# Tuning a minibinder against a Burkholderia Nudix protein

The target is a Nudix hydrolase domain-containing protein from *Burkholderia ubonensis*.

Target sequence: MSIRQIATGHMSPKQMDCAFLWLYCMDGRPYKKYLGEGVPSTMPMVLALLRWDGRFGTMGGKLDPGESLHEALSRESCEEANFWLPKDAELEALGTFQDGDWHIHSFALEVSYAELVEARAKASSSSSQASPECAGWVIAPMGDYRPEEDGPRGVDAFLANHFASTAKLEFEVLLSKIRARALVSLT

Starting binder: SMTTEEKLIKLFKKHAKIIAQVIKDYVENPGGGMSLKEVIKLVGALLDLFAEKAEKILEKHEQEQQ

Structure prediction before any mutation:
């Protein structure tokens, strides 16, 4: 079955719904030696989950019966990453995606770089409630580094990895949103 | 000093100019950067951002009218 984006918020008629959360920042501090001349010293960055099957994803999972999308995000982020989703968090809907009968409802939350680093540390140090599929947590670049003769760096290198289910489509929506914000802010 | 309509038109023109430039850059150099899929997604994101900002302008206008 093809993976595709569908109408945002469209719940599964078979109650096969998942909710996922992408934590990202706009003020990440990359290693300066990989930046080109005149490039800003900050870039957007994202927290990603490396699964034991070698594919990237993020925190989230299946809705429990009777659970709202927000309730599922709160439970899954706490269980998988020790991330306590603030009640008043300004969640950004990335959209709803379909993988077979599954409806994947994806969200993003902007945090500071310091908060993103802390989230990675807390997610990595937890021995309880950790997803059995998690091999580790990384902070990945969402911006460009200077090109190198041995291949891509930065967001292009991250995108060259394998992603689980609809995760790559979800991340690409977030990336497009970030790029749009940058272009508008320049003018 | 600007009317709500003038603010919305200015915002639309800004976003339309950026979208046109993104498309022009792709058409003139299709192998030099983003794929067509990426360009389409970026154009979509620019339209979504316009809608979001326009809604905020309208909400502020409604608040000022009591």
């Amino acid at each position: 079955m093809s993976i595709r984006q569908i109408a945002t918020g469209h719940m599964s008629p078979k109650q096969m719904d998942c909710a996922f959360l992408w934590l990202y920042c706009m003020d990440g501090r990359p290693y300066k030696k990989y930046l080109g001349e005149g490039v800003p010293s900050t870039m957007p960055m994202v927290l990603a989950l490396l699964r034991w099957d070698g594919r990237f994803g993020t925190m989230g999972g299946k809705l429990d019966p009777g659970e709202s999308l927000h309730e599922a995000l709160s439970r899954e982020s706490c269980e998988e990453a020790n991330f306590w989703l603030p009640k008043d968090a300004e969640l950004e809907a990335l959209g709803t995606f379909q993988d077979g009968d599954w409806h994947i409802h994806s969200f993003a939350l902007e945090v500071s770089y310091a908060e993103l680093v802390e989230a990675r540390a807390k997610a990595s140090s937890s021995s309880s409630q950790a997803s059995p599929e998690c091999a580790g947590w990384v902070i990945a670049p969402m911006g460009d580094y200077r090109p190198e003769e041995d291949g891509p760096r930065g967001v292009d290198a991250f995108l060259a990895n394998h992603f689980a289910s609809t995760a790559k489509l979800e991340f690409e929506v977030l990336l497009s949103k970030i790029r749009a914000r940058a272009l508008v802010s320049l003018t | 000093s600007m009317t709500t309509e003038e603010k919305l038109i200015k915002l639309f023109k800004k976003h339309a100019k950026i979208i046109a430039q993104v498309i022009k850059d792709y058409v003139e150099n299709p192998g030099g950067g983003m794929s067509l899929k990426e360009v389409i997604k970026l154009v979509g994101a620019l339209l979504d951002l316009f809608a979001e900002k326009a809604e905020k302008i309208l909400e502020k206008h409604e608040q000022e009218q009591q």

Every structure and every verdict on binding here is computed, and none has been measured.

## Round 1: L49V

Binder L49, in the second helix, rests against the target's R181 and V184. What happens with the shorter valine?

L49V ranks worse than the starting design, which remains the incumbent. Valine only grazes target A180, R181 and V184, probably for lack of reach, and binder E38 loses its salt bridge to target R179.

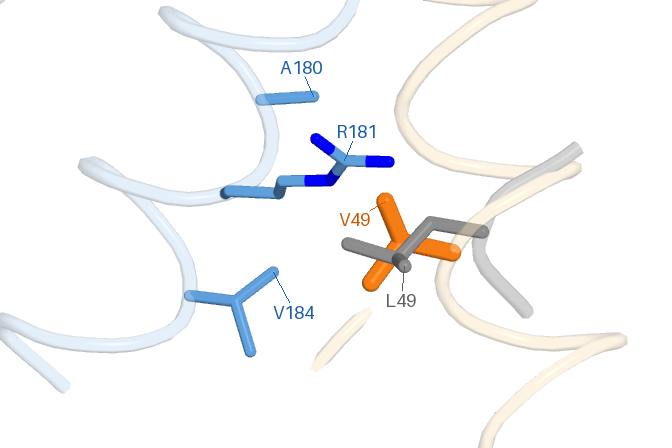
L49V beside target A180, R181 and V184, with the old side chain gray, the new one orange and target residues blue. Each close-up shows one of several predicted models, with close polar atoms joined by dashes; the text follows the consensus of the predictions, so the two can differ.

## Round 2: K14L + L46P

In the binder's first helix, K14 lies against target V184 and T187 and hydrogen-bonds to their backbone, while L46 in the second touches target A180. How does K14L + L46P fare?

It ranks far worse, with no reliable placement on the target. Leucine cannot make lysine's side-chain hydrogen bonds and proline disrupts helices, so either could be responsible.

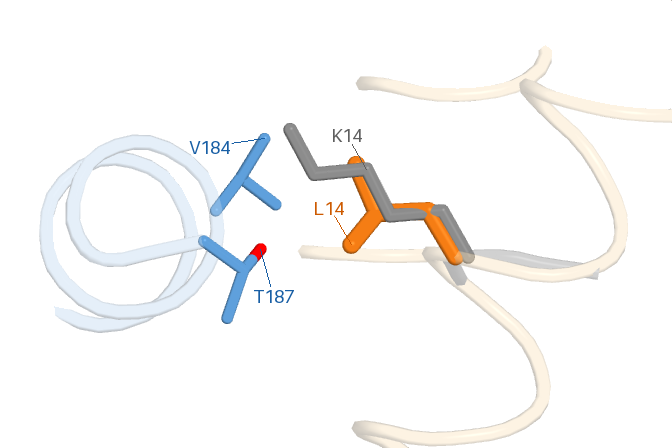
K14L, overlaid on the incumbent's pose, with target V184 and T187.

## Round 3: I18L + M34I + E38G + L46V

Binder I18 meets target L183 and V184, loop residue M34 brushes R179, E38 pairs with R179, and L46 covers A180. What comes of mutating them together?

The variant is a far poorer predicted binder, and its position is uncertain. Glycine removes a salt bridge and valine shortens a hydrophobic contact, but the effects cannot be separated.

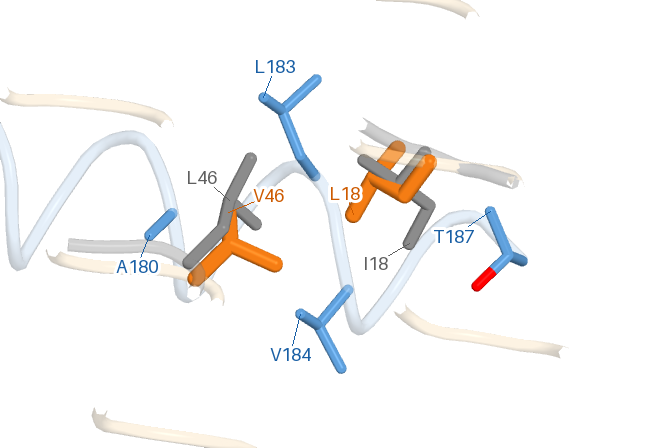
I18L and L46V with target A180, L183, V184 and T187.

## Round 4: I18V + K41R + L42M + L46M

Binder K41 leans on target E172, and L42 touches R179, A180 and L183, while I18 and L46 meet the same target helix. How do chemically similar substitutes perform?

They rank far lower, and no dependable complex emerges. Reshaping several hydrophobic side chains at once may spoil a close fit.

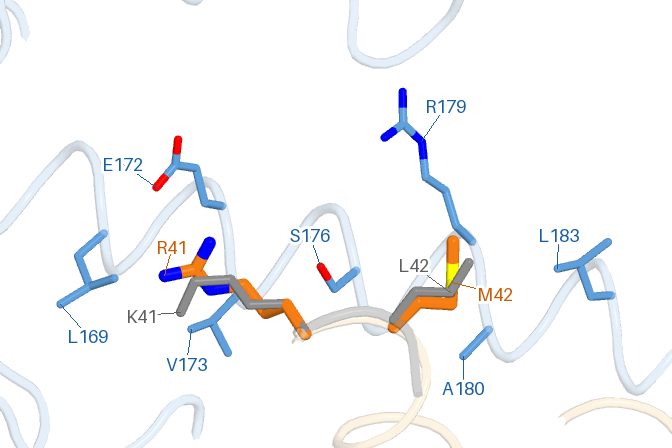
L42M and K41R with target L169, E172, V173, S176, R179, A180 and L183.

## Round 5: A45L

Binder A45 sits against target S176. What does a larger side chain do here?

A45L is expected to hurt greatly, and the binder can no longer be placed with confidence. The helices probably approach too closely here to accommodate leucine.

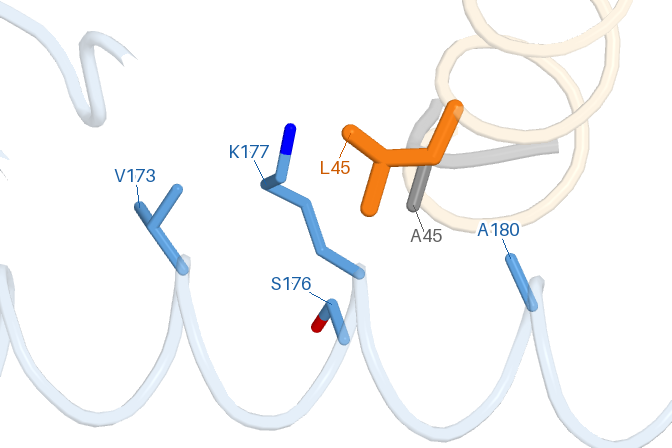
A45L with target V173, S176, K177 and A180.

## Round 6: L46N

Binder L46 covers the methyl group of target A180. How does polar asparagine compare?

L46N ranks far worse and yields no trustworthy pose. An amide likely suits this nonpolar spot poorly, and this mutation alone is enough to cause the drop.

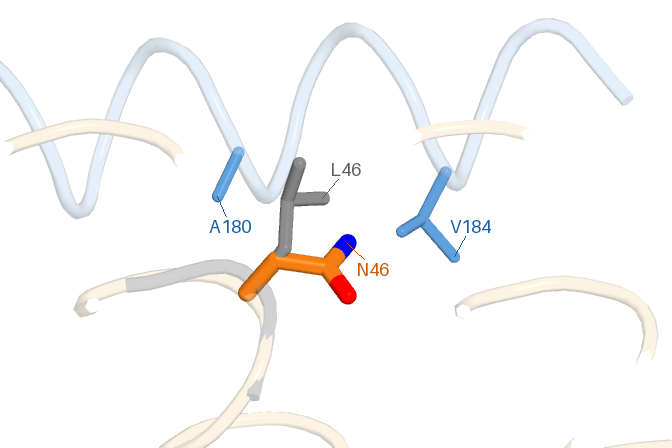
L46N, overlaid on the incumbent's pose, with target A180 and V184.

## Round 7: I18M + K41E + L42P + L49F

Binder I18, L42 and L49 touch the target between R179 and V184, and K41 adjoins E172. Where does this combination land?

It lands far lower in the ranking, without a settled pose. Proline within a helix and glutamate facing target E172 are both plausible causes.

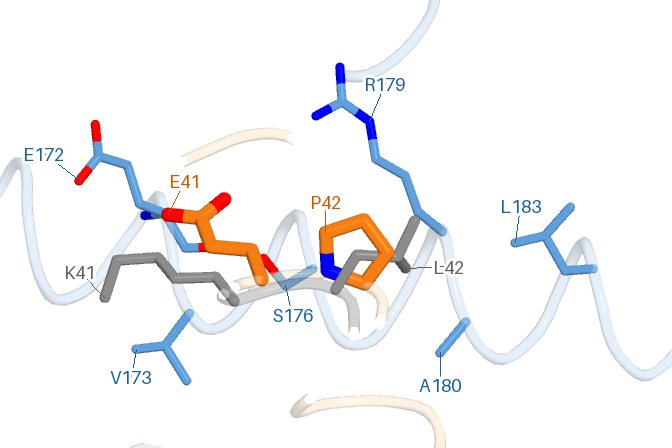
L42P and K41E, overlaid on the incumbent's pose, with target E172, V173, S176, R179, A180 and L183.

## Round 8: L49F

Binder L49 contacts target R181 and V184. What does an aromatic ring do on its own?

L49F is a poorer predicted binder. Phenylalanine touches the same residues, so the contacts do not explain the loss; leucine's shape may simply fit better.

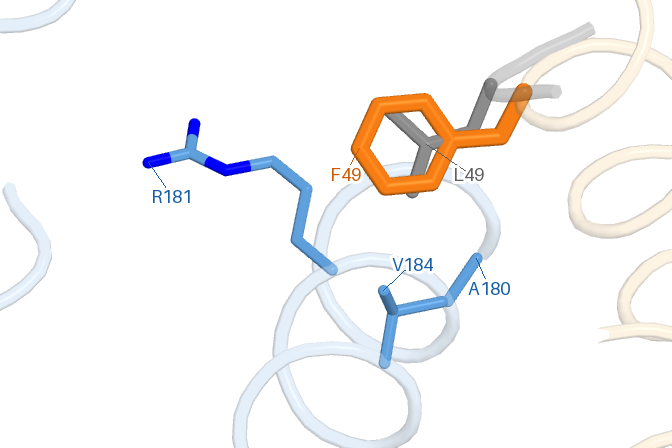
L49F with target A180, R181 and V184.

## Round 9: I18Y + K37N + L42H + L46D

Binder K37 forms a salt bridge with target E172, while I18, L42 and L46 together cover A180, L183 and V184. How do more polar replacements fare?

The design ranks far worse, its docking unresolved. Aspartate against target A180 is suspect, given round 6, but the other mutations may contribute.

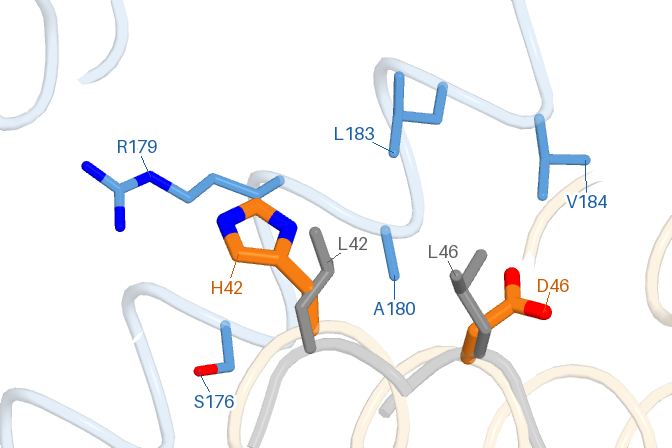
L42H and L46D, overlaid on the incumbent's pose, with target S176, R179, A180, L183 and V184.

## Round 10: V22K + M34E

Binder V22, in the first helix, just reaches target L183, and M34 skims R179. What do charges do at these margins?

The pair is expected to hurt. K22 settles against target L183, but E34 finds no steady partner and E38 loses its bridge to R179. Binder H15 gains contact with target V184, and K41 trades packing against E172 for a salt bridge. These gains apparently fail to compensate.

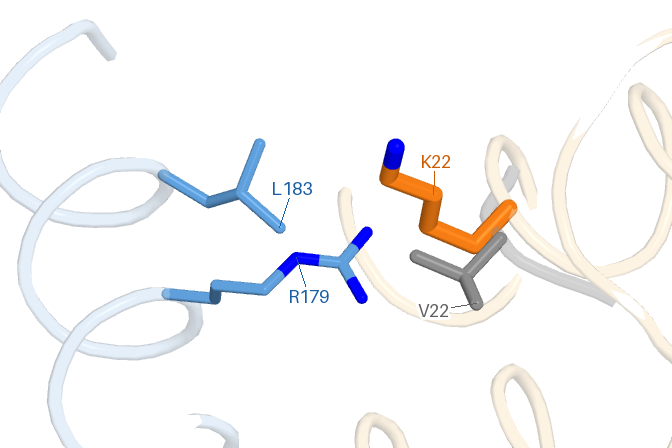
V22K with target R179 and L183.

## Round 11: K14T + K37L + A45V + L46V

Binder K14 holds the backbone of target V184 and T187, K37 pairs with E172, and A45 and L46 face S176 and A180. What follows from changing them all?

The result ranks far lower, with no credible pose. Lost lysine contacts, crowding at position 45 or a shortened position 46 could each matter.

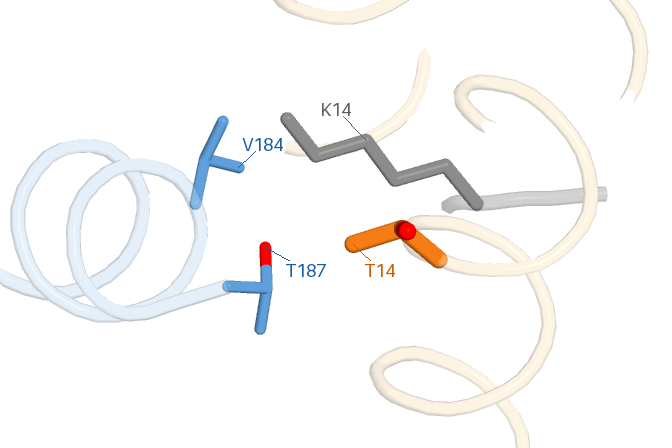
K14T with target V184 and T187.

## Round 12: M34Y

Binder M34 makes only glancing contact with target R179. How does tyrosine behave in this loop?

M34Y ranks better and becomes the incumbent. Tyrosine lies against R179 and hydrogen-bonds to it. A flat ring with a polar tip suits arginine, which likely explains the gain.

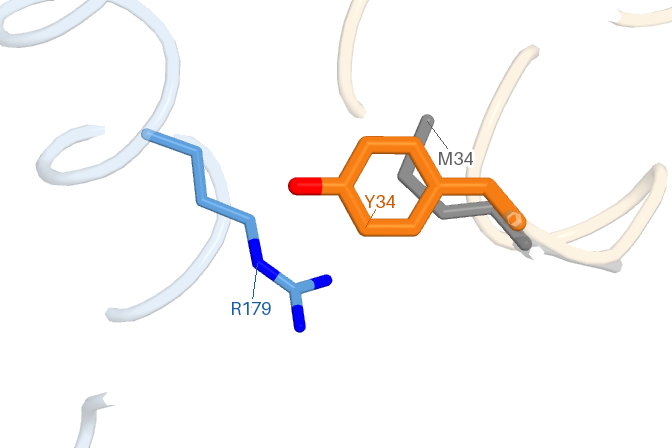
M34Y with target R179.

## Round 13: G33K + K41R

Binder loop residue G33 has no steady target contact, and K41 touches target E172. What happens with G33K + K41R?

The pair is expected to help and joins Y34 in the new incumbent. K33 forms a salt bridge with D144 in a target loop, while R41 spreads across E172, V173 and S176. Either could account for the improvement.

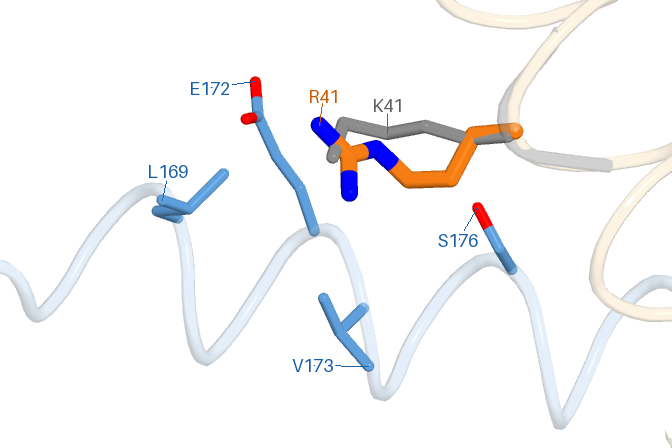
K41R with target L169, E172, V173 and S176.

## Round 14: L49E

In the incumbent, L49 touches target A180, R181 and V184. How does glutamate compare, with positive charges nearby?

L49E ranks worse. It makes salt bridges to target K177 and R181 and still lies along R181, but gives up A180 and V184. Together with the valine and phenylalanine results, this suggests that a well-fitted nonpolar side chain matters more here than charge pairing.

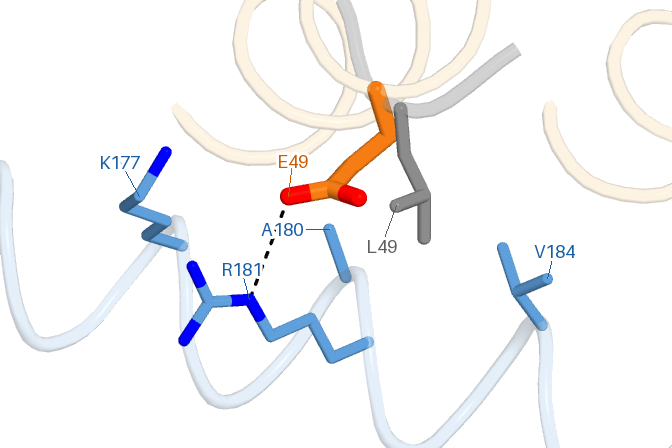
L49E with target K177, A180, R181 and V184.

## Round 15: I18V + K33H + Y34W + K37N

Binder I18 now touches target L183, V184 and T187, Y34 rests on R179, and K33 and K37 pair with D144 and E172. How does this set compare?

It is a poorer predicted binder. V18 loses target V184, though binder H15 picks it up, and W34 stays against R179. H33 only brushes D144, D156 and R179, and N37 has no steady contact. The lost salt bridges may matter, but neither is tested alone.

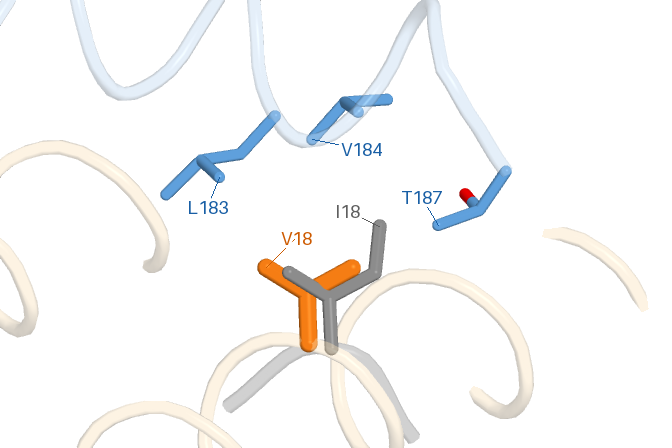
I18V with target L183, V184 and T187.

## Round 16: F12R + K13E + R41M + E62A

Binder R41 spans target E172, V173 and S176, whereas the helical residues F12, K13 and E62 have no steady target contact. What do these mutations bring?

The variant ranks higher and takes over as incumbent. M41 keeps E172 and V173 but not S176, the other new residues stay off the target, and K33 loses its bridge to D144. The contacts do not explain the gain, and no single mutation can claim it.

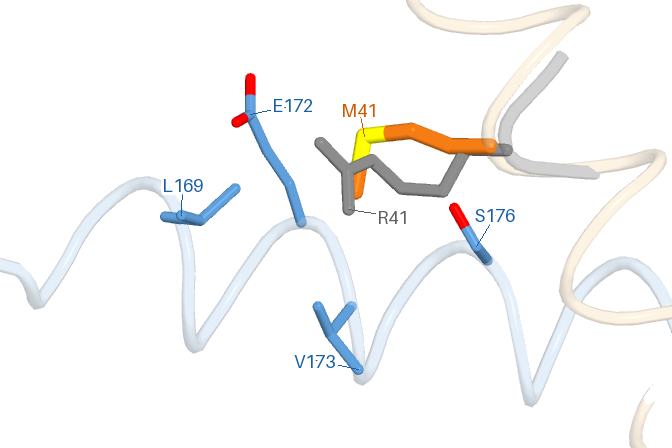
R41M with target L169, E172, V173 and S176.

## Round 17: F50Y + Q63R

Binder F50 and Q63, both in the second helix, make no steady contact with the target. What is the effect of F50Y + Q63R?

The ranking is essentially unchanged, so the incumbent stays. Neither new residue engages the target, consistent with the neutral result.

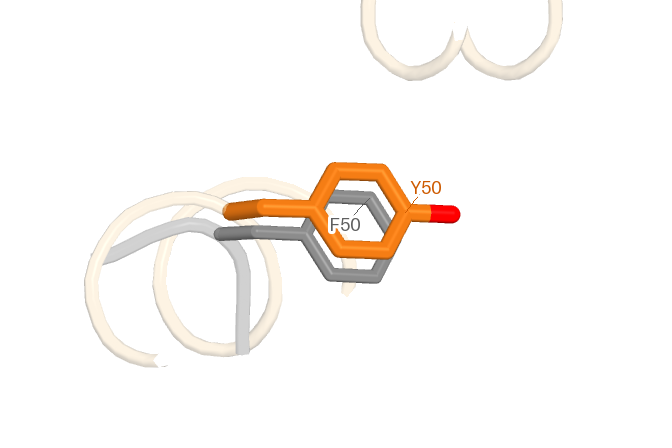
F50Y, with no target residue close enough to be drawn.

## What this target wants

The best design comes from round 16. It carries F12R + K13E + G33K + M34Y + K41M + E62A, ranks far better than the start and has a confidently predicted interface.

Final binder: SMTTEEKLIKLREKHAKIIAQVIKDYVENPGGKYSLKEVIMLVGALLDLFAEKAEKILEKHAQEQQ

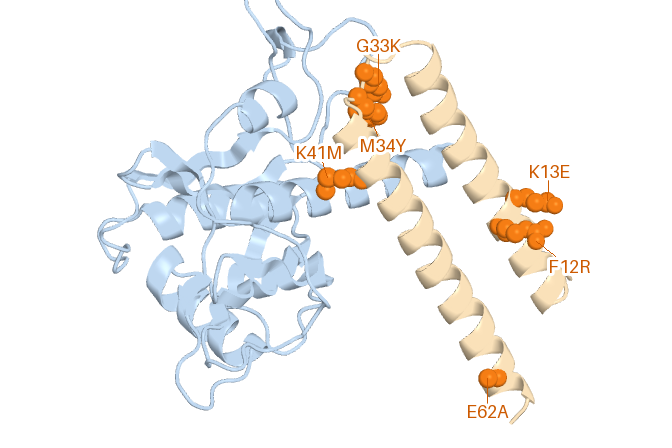
The final complex, with the target pale blue, the binder pale orange and side chains that differ from the start as orange spheres.

The predictions favor a close nonpolar fit along the target helix from E172 to V184. Binder L46 covers target A180, L49 meets R181 and V184, and A45 stays small opposite S176. L42 and I18 complete the patch around target L183, though neither was mutated alone.

Around that core, the favored design has tyrosine at binder position 34 against target R179 and a long side chain, here methionine, at 41 across E172 and V173. It retains K14 for the backbone of target V184 and T187, K37 for E172, and E38 for R179, although E38 also sits near the like-charged target D156. The salt bridge from K33 appears dispensable.

The predictions argue against bulk at binder position 45, polarity at 46, and shrinking, enlarging or charging L49. Proline in the contact helix is also best avoided, though it was tried only alongside other mutations.